Scientist: The target is a cupin from Micrococcales, with this sequence: MGATLPISETQIENGTFRVTRWELEPGDTIPAHVHEHEYVVVPLTEGTLWATATDGTETAVELSIGISYARPAGASRTVENRGTAWIMFVEIETLS

The starting design is a minibinder of 78 residues: MERKFRILLDVFLVSARQFLERGGSKGDLKELIIILAIGLNIRNMFRRNPSLREEMTREERRQFAEYRRAVIKIWRSQ

Backbone model:
Amino acid sequence: MGATLPISETQIENGTFRVTRWELEPGDTIPAHVHEHEYVVVPLTEGTLWATATDGTETAVELSIGISYARPAGASRTVENRGTAWIMFVEIETLS
Amino acid sequence: MERKFRILLDVFLVSARQFLERGGSKGDLKELIIILAIGLNIRNMFRRNPSLREEMTREERRQFAEYRRAVIKIWRSQ
């Protein structure tokens, strides 16, 4: 069966940054894509994201409301919600 | 760490200002939640490292406090 695709919506995009909200229902997977710049993840829910690198390595990333984190630019990975509840977070990417 | 703070602050000030200027309401619930979450993150960073206020202009500090109070008021008005 095909993977379910999450909802994404760009909230703000200007010459300095882009803000994208992601909503993942259980089973949703964000397909691999490349971030050209460092970005900040701001969790809007609790939850665990499962990231899979191109070499197949899996990493659990725990989201906690009130705790943001930065990710480097670079290699893409898929991100999956394997839990039973919605996960929502924001990615803030600098554009320059 | 300082870069993350600047990013969060800039996004907050732009998005909260725009939300308030257009008469932001419950109809924009997802946008309101995002603004509140970013503001909470900034406040938590202040609590852990108060010197971050020195990376703000006086105007930015005034705007952050004012906008945050306003969006919290809208959230609570339900």

What does the site look like?

Colleague: It is mostly strands. The target offers nonpolar side chains such as F17, V19, V40, V42, V90 and I92, along with the polar or charged E9, Q11, R21 and E23. Its loops add E38, L44 and the stretch from I65 to S68. All structures and effects on binding discussed here come from prediction, not from laboratory measurement. Each swap is made in the best binder so far, called the template, and judged against it.

Scientist: What does A37->L do, in the binder's second helix?

Colleague: The starting design has no reliable pose, so A37 has no contacts to assign. The swap ranks worse. The leucine version cannot be placed reliably either, which leaves the result unexplained.

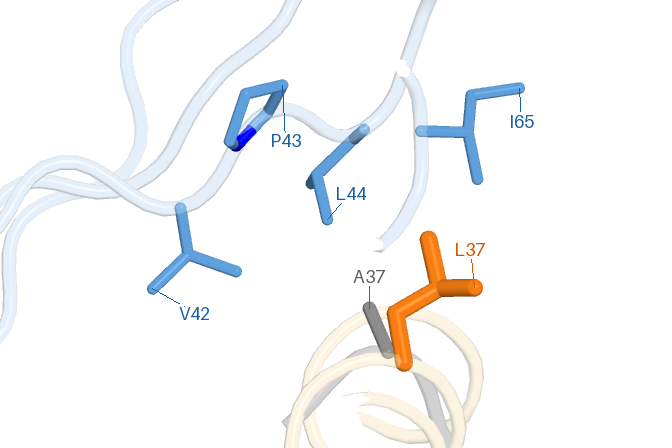
Swap A37->L, with the old side chain in gray, the new one in orange and target V42, P43, L44 and I65 in blue. Here and below, any dashes link polar atoms that lie close in one sampled model; the text follows the consensus of the predictions, so the two can differ.

Scientist: And I7->N, in the first helix?

Colleague: The partners of I7 are equally uncertain. Predicted affinity decreases, and the starting design remains the template. Asparagine is more polar and less suited to a helix than isoleucine, but with the pose still unsettled, that is only a possible reason.

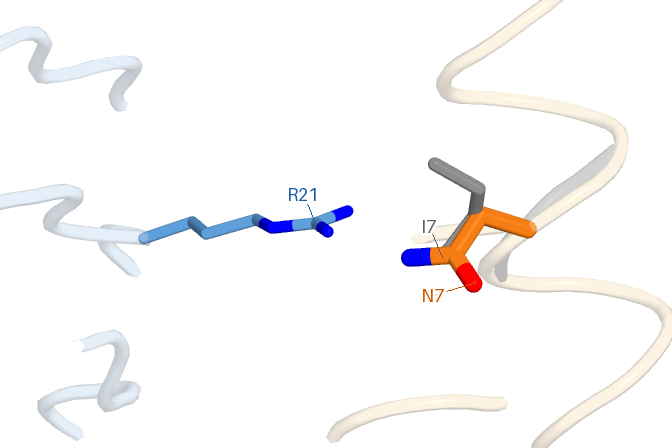
Swap I7->N near target R21, with the old binder laid onto the new pose.

Scientist: What about E31->D, in the second helix?

Colleague: E31 also has no dependable contacts. This design ranks better and becomes the template. The binder now takes a defined position, where D31 just grazes target Q11. The shorter acid may fit more easily, though so faint a contact hardly explains the gain.

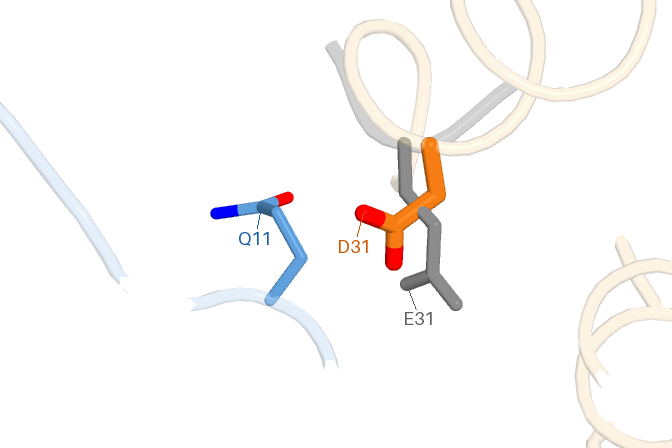
Swap E31->D beside target Q11.

Scientist: Farther along that helix, what happens with N41->S?

Colleague: N41 rests on target G66 and hydrogen bonds to target S68 and the backbone of I67 and S68. Predicted affinity is about unchanged, so the template keeps asparagine. Of those contacts, serine retains only the bond to the S68 side chain. Elsewhere, binder R3, L8 and I34 reach target E38, S68 and L44, respectively, while binder K4 loses its packing against S68. The gains and losses may cancel.

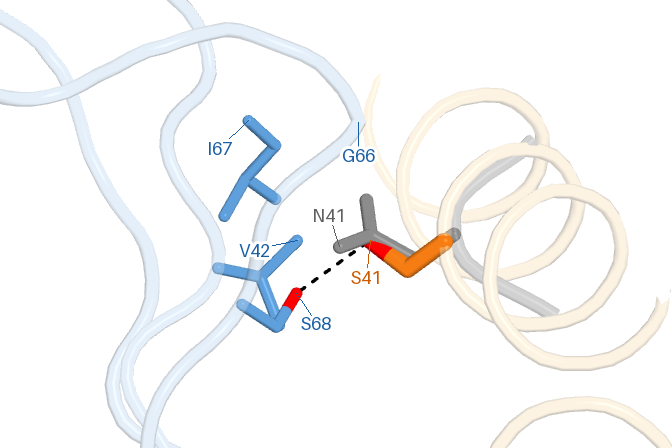
Swap N41->S among target V42, G66, I67 and S68.

Scientist: How does I34->T fare, in the same helix?

Colleague: I34 lies against target Q11, R21 and V90. Predicted affinity increases greatly, and T34 joins D31 in the template. Threonine still touches Q11 and V90 and adds a hydrogen bond to Q11, so its hydroxyl and methyl probably suit this boundary between polar and nonpolar surface. The backbone of binder K30 also bonds to Q11. The gain comes although binder D28 nears the like charge of target E9 and binder K4 loses its packing against target S68.

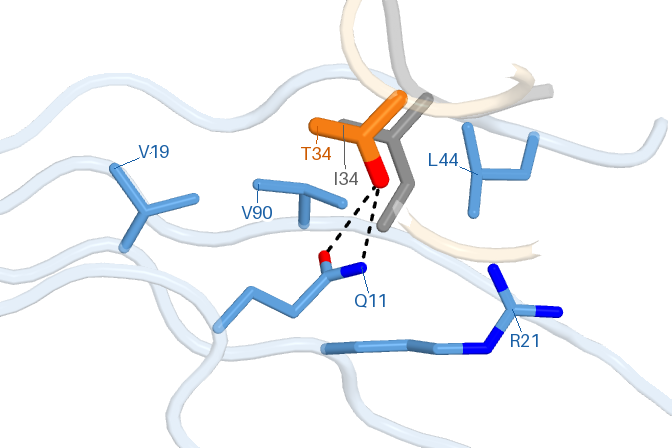
Swap I34->T among target Q11, V19, R21, L44 and V90.

Scientist: What does L40->Y do?

Colleague: L40, in the second helix, sits against target G66. The design ranks far worse. Tyrosine touches target I65 as well as G66, and binder V11 reaches target V19, but binder I38 leaves target I92. The bulky ring may shift the helix, so added contact need not mean a better fit.

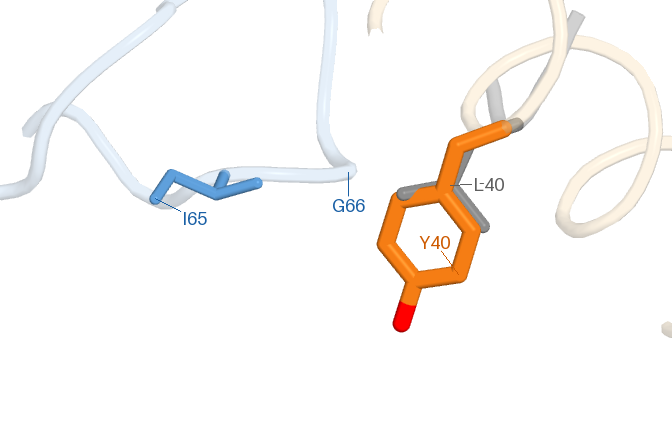
Swap L40->Y beside target I65 and G66.

Scientist: Suppose N41->S is made in the template that carries T34?

Colleague: Here N41 touches target G66 and bonds to both the side chain and backbone of target S68. The design ranks far better, and S41 is carried forward. Serine keeps the side-chain bond, while binder L8, I33 and L40 gain packing against target S68, L44 and I65, respectively. Binder R3 loses its packing against target E38, as does binder I38 against target I92. A smaller residue may let the helices settle against the target's loops. Since the same swap is neutral alongside I34, its value depends on position 34.

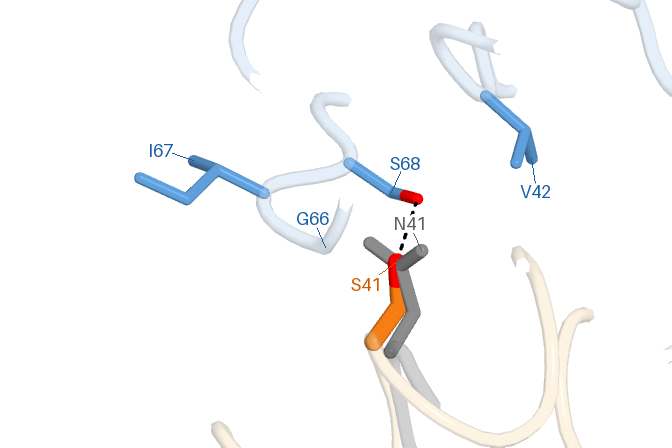
Swap N41->S with target V42, G66, I67 and S68.

Scientist: I38->L changes only the branching of a side chain. What follows?

Colleague: I38, in the second helix, contacts target V42. Predicted affinity decreases sharply, so isoleucine stays. Leucine touches V42 too, and the contacts do not explain the difference. Side-chain shape may matter here.

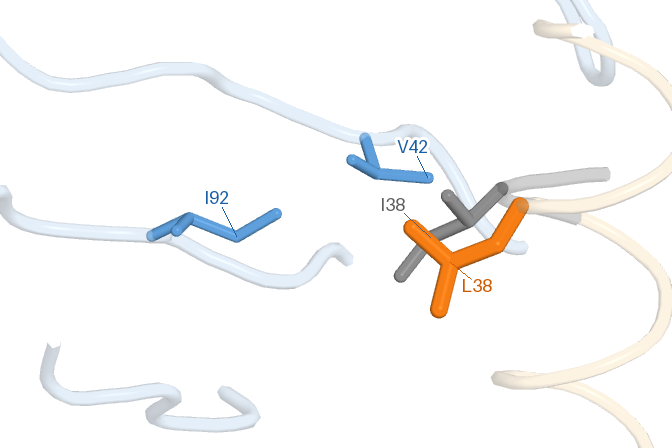
Swap I38->L near target V42 and I92.

Scientist: And adding a methyl group, with S41->T?

Colleague: S41 hydrogen bonds to target S68. Threonine ranks far worse and is not kept. It leans on target G66 without making that bond. Binder R3 regains target E38, but binder L8 and L40 lose target S68 and I65. The branch probably disturbs the close fit that serine allows.

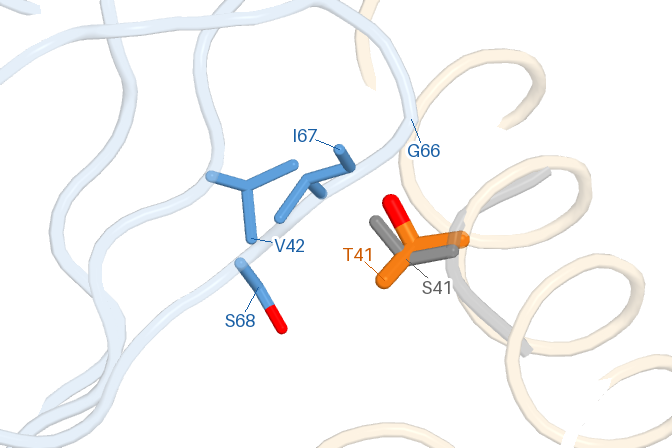
Swap S41->T among target V42, G66, I67 and S68.

Scientist: Back in the first helix, what about K4->L?

Colleague: K4 lies across target V40 and Y69 and bonds to the backbone of target S68. The design ranks about level, and the template is unchanged. Leucine preserves the packing without the bond, and binder I7 loses touch with target I92. This suggests that neither lysine's charge nor its bond is essential.

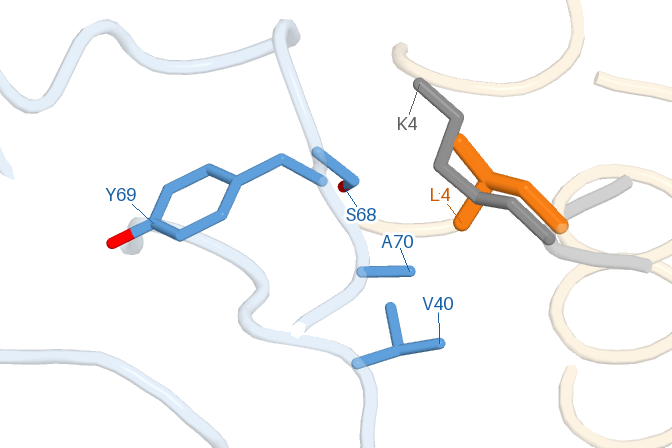
Swap K4->L near target V40, S68, Y69 and A70.

Scientist: What comes of V11->F, in the same helix?

Colleague: Binder V11 nestles among target F17, V19 and I92. There is a large decrease in predicted affinity, and the binder no longer has a reliable pose. The patch is hydrophobic, but it probably lacks room for the ring. Valine stays.

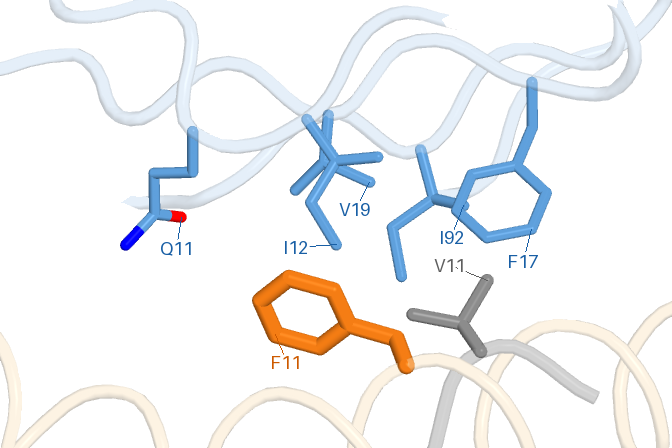
Swap V11->F near target Q11, I12, F17, V19 and I92.

Scientist: K30->D reverses a charge in the second helix. How does that go?

Colleague: K30 forms a salt bridge with target E23 and lies against target R21, despite their like charges. The design ranks worse, so lysine remains. Aspartate touches R21 and forms a salt bridge with it, and its backbone bonds to target Q11. However, it gives up E23 and sits near the negative target E9, which may outweigh the new pairing.

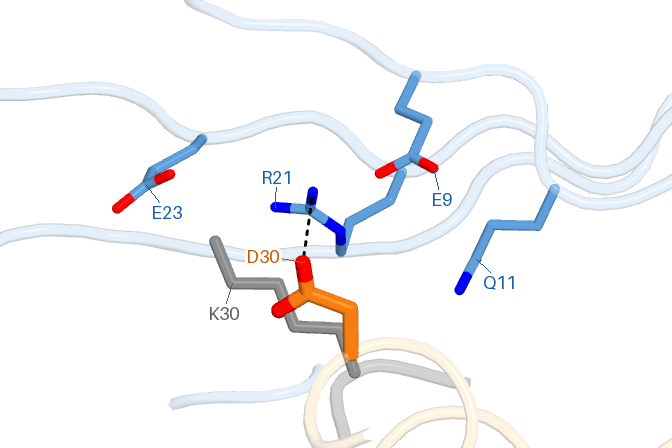
Swap K30->D among target E9, Q11, R21 and E23.

Scientist: What happens with S41->L?

Colleague: The template's serine has its hydrogen bond to target S68. With leucine, predicted affinity decreases steeply, and the binder cannot be placed with confidence. Leucine's side chain cannot make that bond and is probably too large to sit against the loop. Serine is retained.

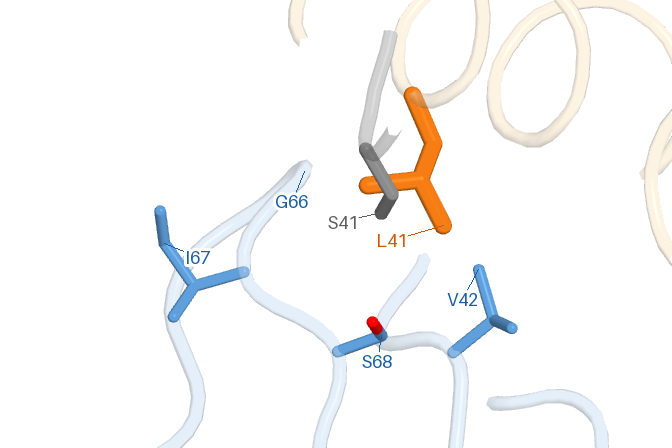
Swap S41->L near target V42, G66, I67 and S68.

Scientist: And reversing a charge with K4->E?

Colleague: K4, again, touches target V40 and Y69 and bonds to the target's S68 backbone. Predicted affinity holds roughly steady, and lysine stays in the template. Glutamate contacts target V40, Y69 and A70 and bonds to the Y69 backbone. Positive, neutral and negative residues fare alike here, so their shared packing seems more important than charge.

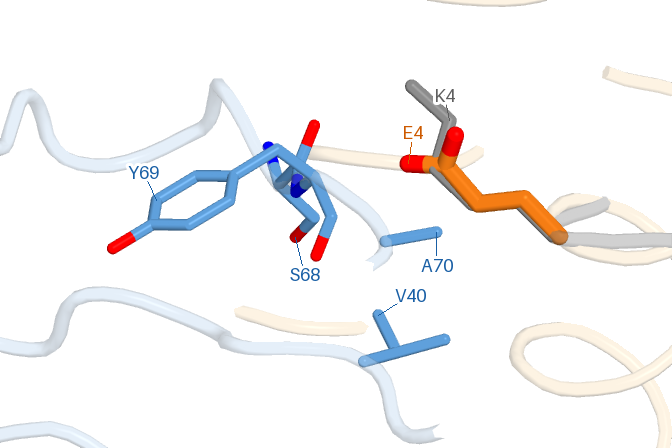
Swap K4->E near target V40, S68, Y69 and A70.

Scientist: What does lengthening an amide do, as in N44->Q?

Colleague: Binder N44, in the second helix, hydrogen bonds to the backbone of target G66. Glutamine ranks worse and is not adopted. It touches G66 but loses the bond, presumably because the extra carbon carries the amide out of position.

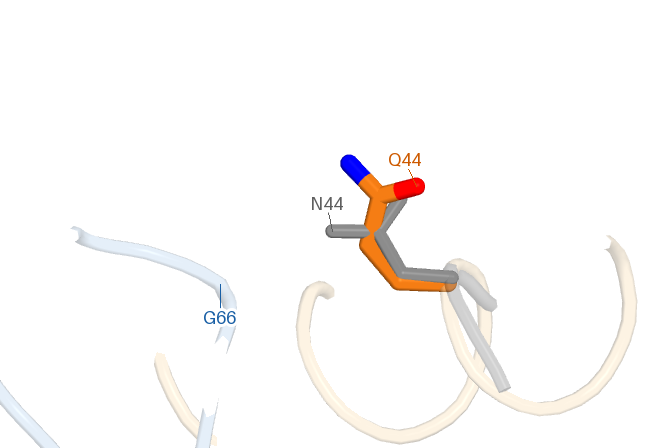
Swap N44->Q beside target G66.

Scientist: How about S15->D, in the first helix?

Colleague: S15 only brushes target I12. The design ranks far worse and lacks a dependable pose, so serine stays. So light a contact says little about why. One possibility is that a charge is costly beside the target's nonpolar I12, F17 and V19.

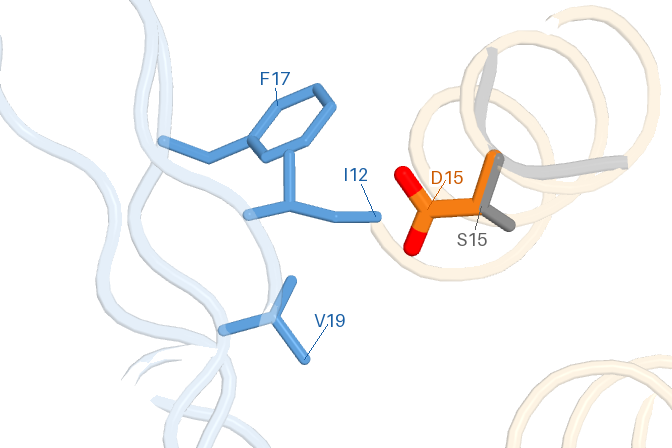
Swap S15->D near target I12, F17 and V19, with the variant laid onto the earlier design's pose.

Scientist: What is the effect of L40->M?

Colleague: In this template, L40 rests on target I65 and G66. Predicted affinity decreases greatly, and leucine is kept. Methionine touches the same residues, so the contacts offer no explanation. Taken with the tyrosine result, this suggests that leucine's particular shape suits the loop.

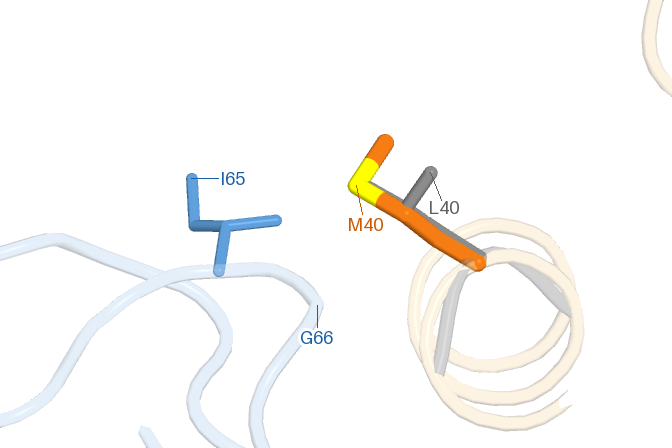
Swap L40->M beside target I65 and G66.

Scientist: And D31->E, which restores the starting residue?

Colleague: D31 now hydrogen bonds to target Q11. The design ranks worse, and aspartate remains. Glutamate makes no steady contact with the target. The charge is the same, so length is the likely cause, in agreement with the earlier swap in the opposite direction.

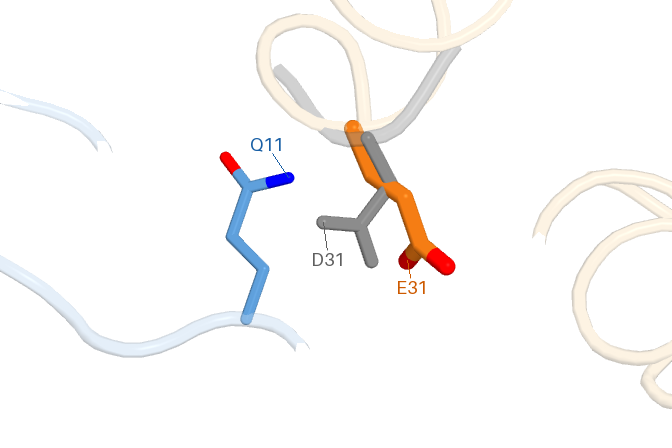
Swap D31->E beside target Q11.

Scientist: Which design is best overall?

Colleague: The one carrying E31->D + I34->T + N41->S. It ranks far better than the start, and its interface is predicted with confidence. Its sequence is: MERKFRILLDVFLVSARQFLERGGSKGDLKDLITILAIGLSIRNMFRRNPSLREEMTREERRQFAEYRRAVIKIWRSQ

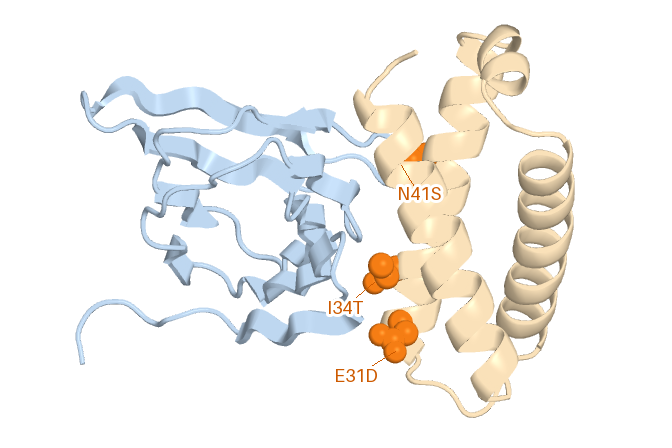
The whole final complex, with the target in pale blue, the binder in pale orange and the changed side chains D31, T34 and S41 as orange spheres.

Scientist: So what does this target want from a binder?

Colleague: The predictions favor two helices that combine closely fitted nonpolar side chains with short polar ones. Binder D31 and T34 hydrogen bond to target Q11, with T34 also covering target V90. At the target's loop, binder S41 bonds to S68 and binder N44 to the G66 backbone. Serine's advantage appears only with T34 in place.

For packing, the predictions favor binder V11 against target F17, V19 and I92, binder I38 against target V42, and binder L40 against target I65 and G66. Binder I7, L8 and I33 extend that surface, while binder R3 and K30 form salt bridges with target E38 and E23. No swap tests binder positions 3, 8 or 33. Position 4 accepts lysine, leucine or glutamate, all of which reach target V40 and Y69.

In the binder, the predictions disfavor longer side chains at 31 and 44, threonine or leucine at 41, aromatic rings at 11 and 40, and aspartate at 15 or 30. Even leucine at 38 or methionine at 40 greatly decreases predicted affinity, so this surface appears to need the matching shape as well as hydrophobic character.